A minibinder against 2-amino-4-hydroxy-6-hydroxymethyldihydropteridine pyrophosphokinase

The starting design is a 65-residue minibinder that lays its first and third helices across a largely helical surface of its target, the folate-pathway enzyme 2-amino-4-hydroxy-6-hydroxymethyldihydropteridine pyrophosphokinase from Verrucomicrobiota. All structures and effects described here come from computation, not from experiment.

Target sequence: MNDKPMKNPHKALIALGSNLGDSEGIIQQAFQALECLTQGAISRSSLWKTEPVNCPEGSPCFVNAAMSFEVSSDTRPEDFLRKLLAIESALGRKRSGVINEPRVIDIDLICLGSIRMDSPFLTLPHPRAHLRSFVLAPLAEIEPDFSFPGFDATASELLKDLPSEEGCVSSMKTQP

Starting binder sequence: MAEEFVEAFEEIVEKFKDEFDDEKDEKAREIIEEFPEEAKEVEETENSEDLYFKFFIMLLRVLFN

Predicted complex (target, then binder):
């Protein structure tokens, strides 16, 4: 940042998940690709393993993570979403041939600053993030003080309100 | 095959072409044109995915930085 720093930046909160192939590797690739969307401060969560529940036996664990970074306050949410979707698609693109398997990566926009919107293409904050421990736990790690628009609560506070159930998908913080 | 990777790169450029000036478009085109030649230098398929990702990052840095 030399002559024109970002004015009043928005903090983008992004959730990532993968359960196919080299899930940890593709999450790291996603981090690197997403960093191209900002020149501001960046935070990456640890990787969190989530065991599948109510899935066929032998289903692989999910690896979940979160990332936050600053973008310009004049960033349009739909333009930003289109960039996230392009990265998701490019990382998930399968190779030609019968031996190639697609890499599965989910990239979700959780928050973009304090923006609240509800349109056919995008709802901010993400409409279900507050129900998902595999989203809230990584976000609480990297953005402990960020308050979710409309909830007036942090990710840690929302996580504490989730029910604890056997047989449900659960997340646990892995040791480094 | 290199052709699928080139198609993926071209899709990204096409999707965002209205956001690019001529200099960014020229640099992106150079990256895309260089990939098939570099891919011929890599004989093993597992190295082609690493090469794809390397070029993908190069492309993103030109287009979005």

Binder helix 3 supplies most of the nonpolar contact. Its Phe53, Phe56, Ile57, Leu60 and Phe64 cover a target patch that includes Ala33, Cys36, Leu37, Ile87, Ala90 and Leu91, and its Tyr52 hydrogen-bonds to the backbone of target Ala90. Helix 1 faces a more basic stretch. There binder Glu11 pairs with target Arg93, binder Glu19 pairs with target Lys83, and binder Phe16 rests against target Arg82, Lys83 and Ala86. Binder Glu4, Phe5 and Glu49 reach the target loop around Arg95 and Ser96.

Each trial makes one or more swaps in the running best, which at first is this design.

1. The predicted effect of E49D/F53Q/F56V on binding, judged against the running best, is a large reduction. Beforehand, binder Glu49 forms a salt bridge with target Arg95, while the two phenylalanines cover target Gln29, Gln32, Ile87, Ala90 and Leu91. The variant cannot be placed reliably on the target, so its contacts are unknown. Losing so much nonpolar surface is a plausible cause, but the shorter acid may share the blame.

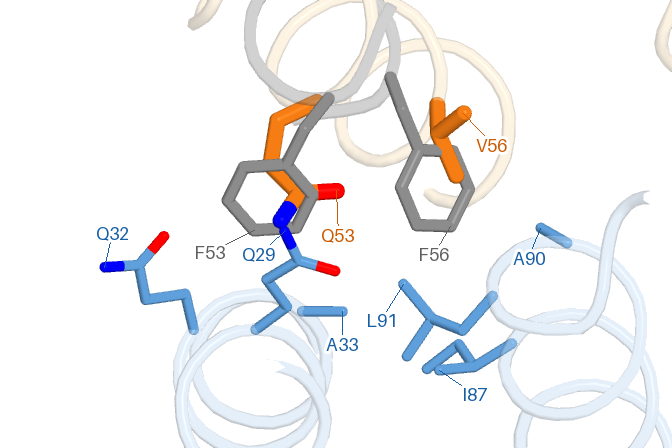
Binder swaps F53Q/F56V near target Gln29, Gln32, Ile87, Ala90 and Leu91, with old side chains in gray, new ones in orange and target residues in blue. Only one of the repeated predictions is pictured each time, with dashes for its possible hydrogen bonds; the text follows the consensus of the predictions, so the two can differ.

2. F53M yields a binder that, compared to the running best, is expected to grip the target about as firmly. Methionine keeps the ring's contacts with target Gln29 and Leu91 but lets go of Gln32. Among the adjustments elsewhere, binder Glu19 moves its salt bridge from target Lys83 to Arg82. A long, flexible nonpolar chain apparently serves as well as a ring here, but with no gain Phe53 stays in the binder.

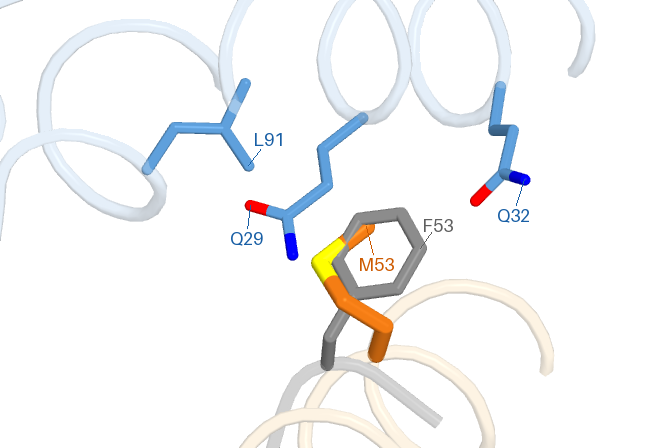
Binder swap F53M beside target Gln29, Gln32 and Leu91.

3. Against the running best, A8E/E19Y/F53N is predicted to lose heavily on binding. Binder Glu8 lies against target Arg93, as the alanine does, and binder Tyr19 trades the salt bridge with target Lys83 for hydrogen bonds to Asp79 and Arg82. The short, polar Asn53 of the binder only grazes target Gln29 and leaves Gln32 and Leu91 behind. That lost cover is a reasonable suspect, although the trial does not isolate it.

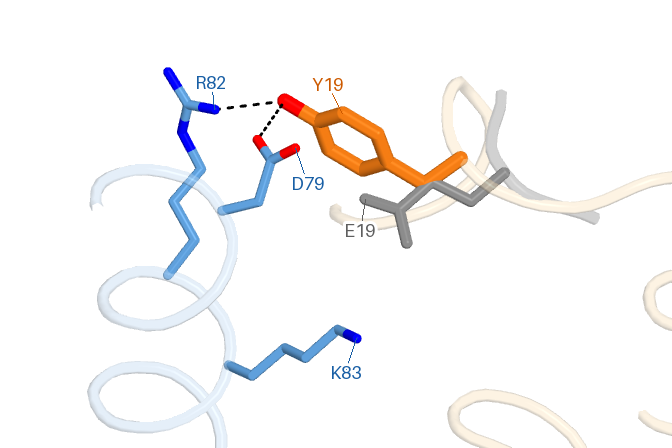
Binder swap E19Y with target Asp79, Arg82 and Lys83.

4. The computed effect of E4S/T45S/F64Y on binding is a large reduction from the running best. Binder Ser4 gives up the glutamate's hydrogen bond to the backbone of target Ser96, and binder position 45 stays out of the interface. The new Tyr64 still meets target Leu37 and Lys83, but binder Phe16 slips off target Arg82 and Lys83. A hydroxyl may be hard to accommodate near the target leucine, though its cost cannot be separated from that of the serines.

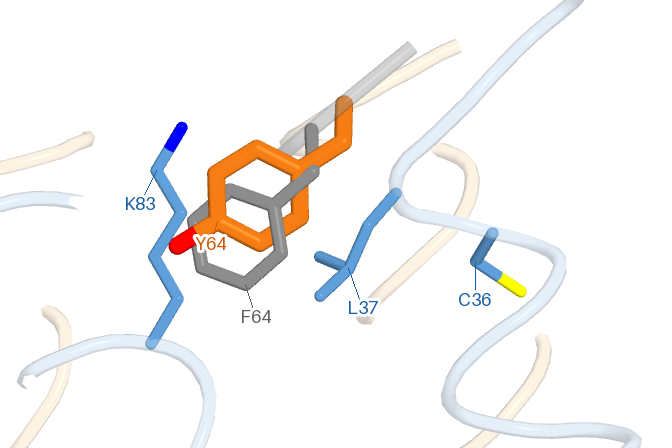
Binder swap F64Y next to target Cys36, Leu37 and Lys83.

5. N65I yields a binder predicted to grip the target far less firmly than the running best. Asn65, the binder's last residue, only brushes target Cys36, Thr38 and Gln39, yet with isoleucine no dependable arrangement of the complex emerges. This partly polar edge may suit an amide better than a branched hydrocarbon, but such light contacts do not explain the size of the loss.

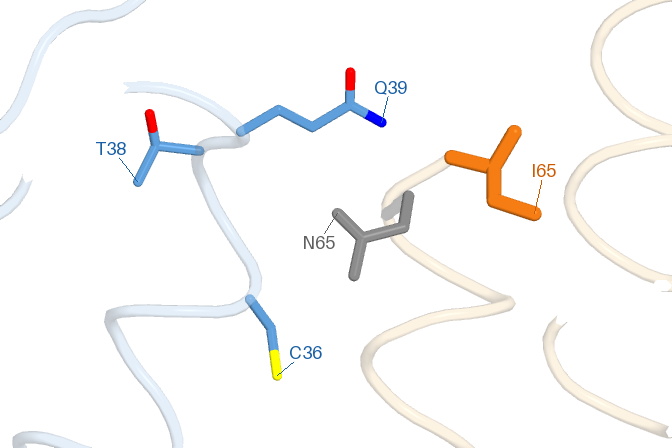
Binder swap N65I near target Cys36, Thr38 and Gln39.

6. Against the running best, K15E likely wins on predicted binding. Binder Lys15 has no lasting partner, whereas glutamate forms a salt bridge with target Arg82, along with a backbone hydrogen bond to the same residue. Reversing the charge beside an arginine could both remove a repulsion and add an attraction. The swap is carried forward.

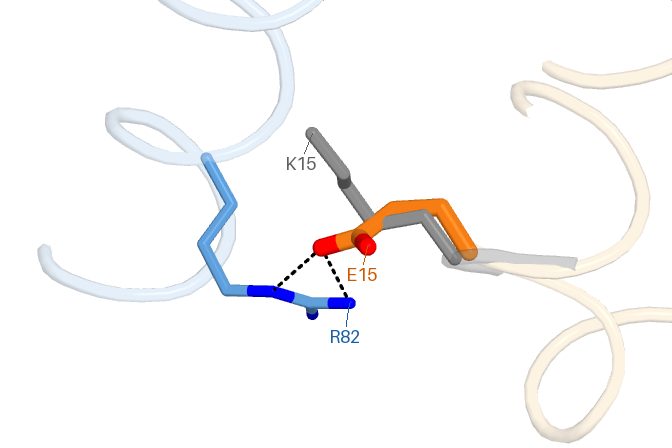
Binder swap K15E facing target Arg82.

7. The modelled effect of F20L/F56L/N65Q on binding, judged against the running best, is an improvement. Binder Gln65 keeps an amide and, being longer than asparagine, settles against target Cys36. Binder Leu56 retains target Ala90 but no longer reaches Ile87 or Leu91, and binder position 20 has no regular contact before or after. The binder also loses the hydrogen bond from Glu4 to target Ser96 and the salt bridge from Glu49 to target Arg95, which suggests these links are dispensable. With so much contact lost, the gain has no clear explanation, and no single swap can take the credit. All three are carried forward.

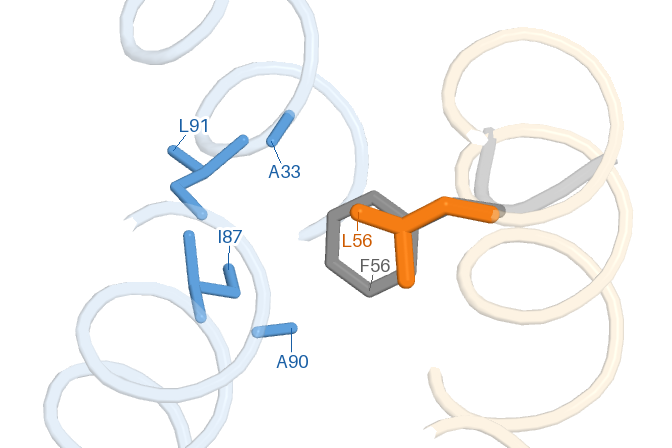
Binder swap F56L among target Ala33, Ile87, Ala90 and Leu91.

8. L60I yields a binder expected to hold the target about as firmly as the running best does. Binder Leu60 touches target Ala33, Cys36 and Ile87. Isoleucine, which branches closer to the backbone, reaches only the cysteine. Binder Arg61 now leans on that cysteine as well, perhaps making up the difference. Leucine is retained.

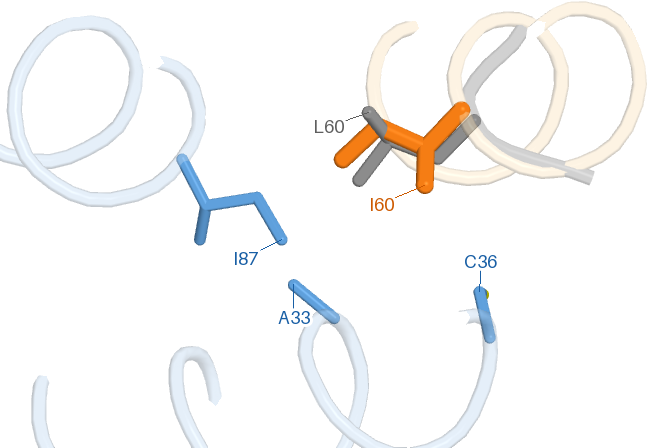
Binder swap L60I with target Ala33, Cys36 and Ile87.

9. Against the running best, E15S likely ties on computed binding. Serine keeps the backbone hydrogen bond to target Arg82 but cannot form the salt bridge. The tie suggests that the gain in trial 6 owes more to removing the lysine, or to that backbone bond, than to the ion pair itself. Binder Glu15 remains.

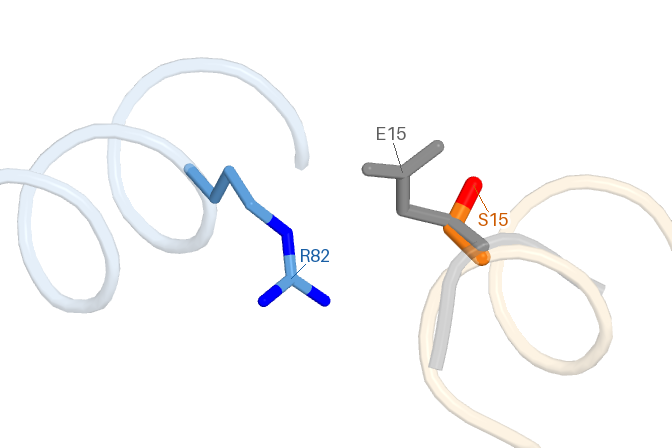
Binder swap E15S beside target Arg82.

10. The predicted effect of A8G on binding, relative to the running best, is neutral. The methyl group of binder Ala8 rests against target Arg93, which glycine scarcely reaches. This small contact seems to contribute little, and even glycine's usual cost to a helix does not show in the outcome. Alanine stays.

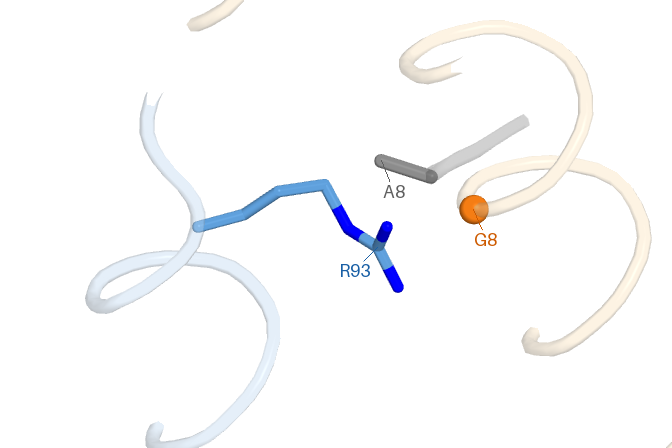
Binder swap A8G next to target Arg93.

11. Y52Q yields a binder that, compared to the running best, is modelled as gripping the target less firmly. Binder Tyr52 hydrogen-bonds to the backbone of target Ala90, while glutamine loses that bond and merely skims target Lys94. Glutamine can donate hydrogen bonds too, so the tyrosine's advantage probably lies in its reach and in a rigid ring that holds the donor in place.

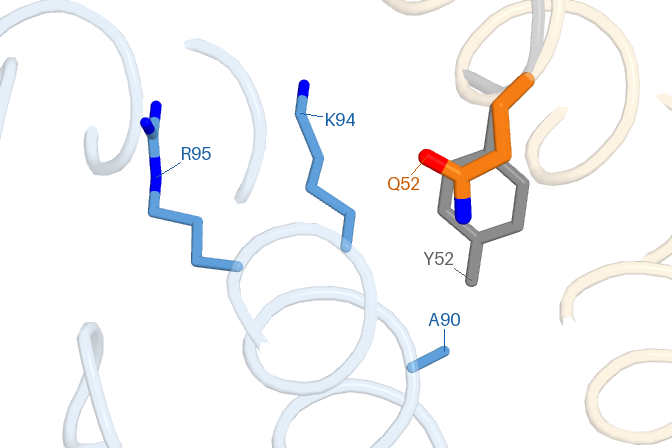
Binder swap Y52Q near target Ala90, Lys94 and Arg95.

12. Against the running best, A2V/F5Y/D50R is predicted to win on binding. Binder positions 2 and 50 make no sustained contact with the target in either form. Binder Tyr5 only brushes target Lys94 and Arg95, whereas the phenylalanine lies against that arginine. The contacts do not account for the gain, which could arise within the binder's own fold and cannot be assigned to one swap. All three enter the running best.

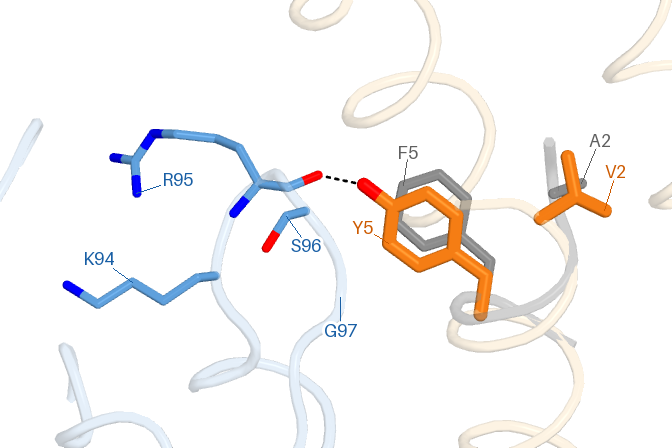
Binder swaps A2V/F5Y with target Lys94, Arg95, Ser96 and Gly97.

13. The computed effect of Q65L on binding, judged against the running best, is a large reduction. Leucine loses the glutamine's contact with target Cys36. Farther off, target Arg82 loses both its backbone hydrogen bond with binder Glu15 and the salt bridge that binder Glu19 makes with it by this stage. Taken with trial 5, this implies that the binder's last position favors a polar amide over a branched nonpolar side chain.

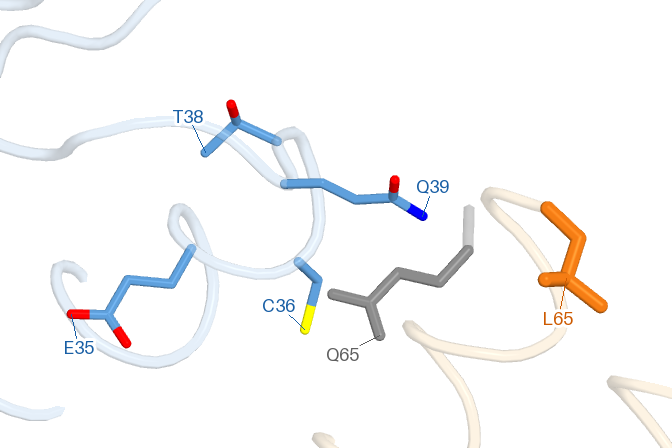
Binder swap Q65L near target Glu35, Cys36, Thr38 and Gln39.

14. E3M/E4V/F53M yields a binder whose predicted grip is about as firm as that of the running best. Binder position 3 stays clear of the target, and Val4 rests on target Ser96, which the glutamate now only grazes. Binder Met53 again keeps target Gln29 and Leu91 while releasing Gln32, in agreement with trial 2. None of the swaps is kept.

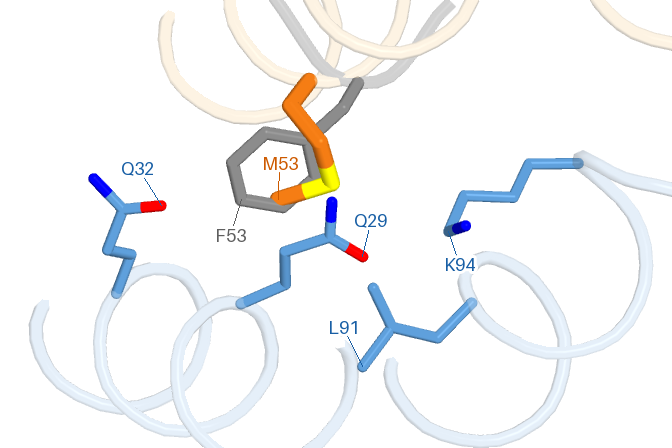
Binder swap F53M with target Gln29, Gln32, Leu91 and Lys94.

15. Against the running best, E15D/F16W/L56Y likely loses on modelled binding. The shorter Asp15 of the binder keeps the backbone bond to target Arg82 without the salt bridge, a loss tolerated in trial 9. Binder Trp16 still meets target Arg82 and Lys83 but misses Ala86. Binder Tyr56 stays against target Ala90, while binder Tyr52 loses its hydrogen bond to that residue. The bulkier rings may disturb the fit, and trial 11 makes the broken Tyr52 bond a plausible contributor.

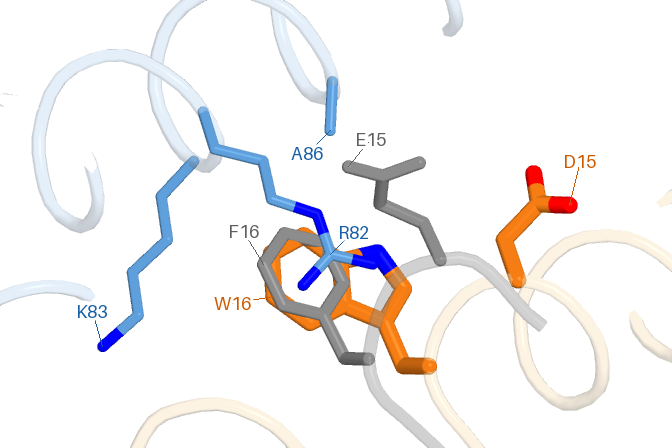
Binder swaps E15D/F16W beside target Arg82, Lys83 and Ala86.

16. The expected effect of M1F/A8R/E11A on binding is a reduction from the running best. Binder Phe1 loses the methionine's faint contact with target Ser96. Binder Arg8 hydrogen-bonds to the backbone of target Ala90 instead of resting on Arg93, and binder Ala11 forfeits the salt bridge to that arginine. Removing an acid and adding a base beside a positive target residue probably outweighs the new bond, though neither change is tested alone.

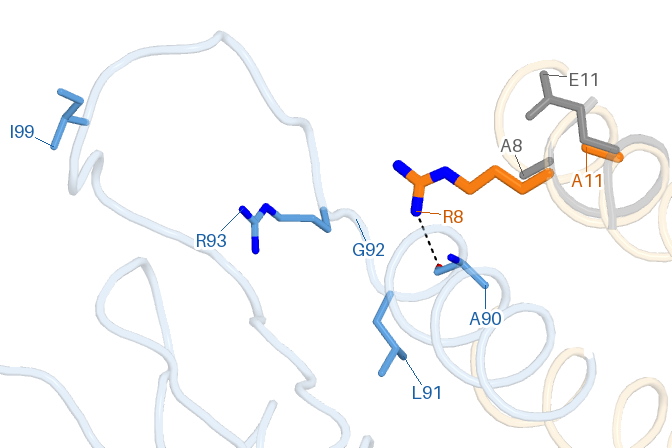
Binder swaps A8R/E11A near target Ala90, Leu91, Gly92 and Arg93.

17. E4K/E15M/F53L yields a binder predicted to grip the target less firmly than the running best. Binder Lys4 just reaches target Gly97, bringing positive charge toward an already basic loop. Binder Met15 keeps the backbone bond to target Arg82 and exchanges the salt bridge for contact with target Ala86. Binder Leu53 holds target Gln29 but not Gln32 or Leu91, and other contacts along helix 3 rearrange. Either the added charge or the shorter reach at position 53 could underlie the loss.

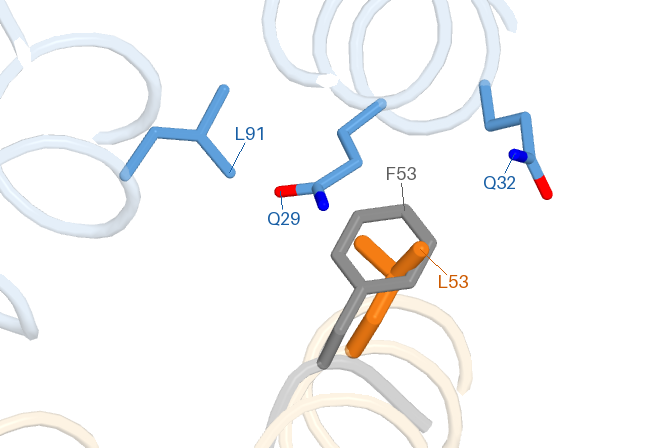
Binder swap F53L facing target Gln29, Gln32 and Leu91.

18. Against the running best, F16L/E49D/F64W loses by a wide margin on predicted binding. Binder Leu16 keeps none of the ring's contacts with target Arg82, Lys83 and Ala86. Binder Asp49, like the glutamate, only skirts target Lys94 and Arg95, and binder Trp64 adds target Ile87 to Leu37 and Lys83. The whole binder shifts, separating its Glu11 from target Arg93 and its Glu15 from target Arg82. A smaller side chain on helix 1 and a larger one on helix 3 may together tip the first helix away.

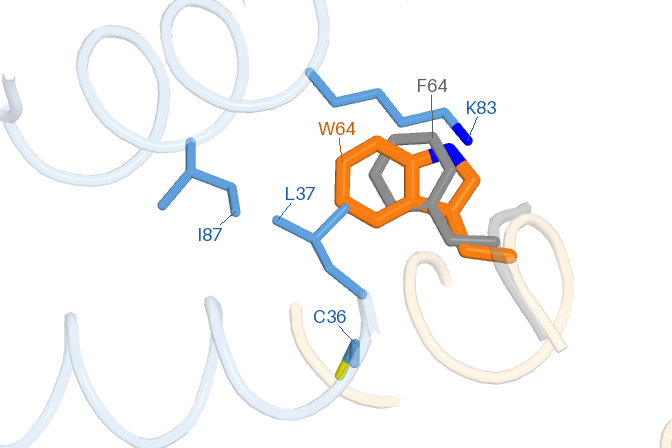
Binder swap F64W among target Cys36, Leu37, Lys83 and Ile87.

The best design overall is the one from trial 12, which carries A2V/F5Y/K15E/F20L/D50R/F56L/N65Q. It is predicted to bind far better than the starting design, and its interface is modelled with confidence.

Final binder sequence: MVEEYVEAFEEIVEEFKDELDDEKDEKAREIIEEFPEEAKEVEETENSERLYFKFLIMLLRVLFQ

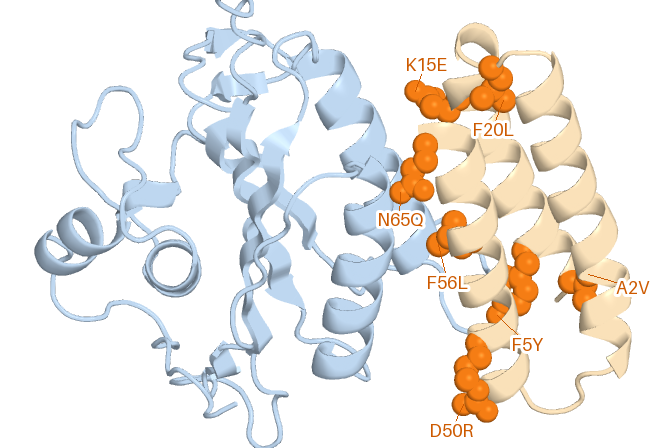
The final complex, with the target in pale blue, the binder in pale orange and the side chains that differ from the start as orange spheres.

For this target, the predictions favor a nonpolar face on binder helix 3, made of Phe53, Leu56, Ile57, Leu60 and Phe64, with Tyr52 bonded to the backbone of target Ala90. Binder position 53 does best with phenylalanine or methionine, both of which reach target Leu91. Leucine suffices at 56, and leucine or isoleucine at 60. The end of the binder, position 65, favors an amide such as glutamine.

On binder helix 1, the predictions favor Phe16 against target Arg82, Lys83 and Ala86, an acid at 11 opposite target Arg93, and glutamate or serine rather than lysine at 15. Single swaps argue against isoleucine or leucine at binder position 65 and glutamine at 52. Combined swaps argue, with less certainty, against polar residues or leucine at 53, larger rings at 64, replacing Phe16, and adding positive charge opposite the target's basic loop.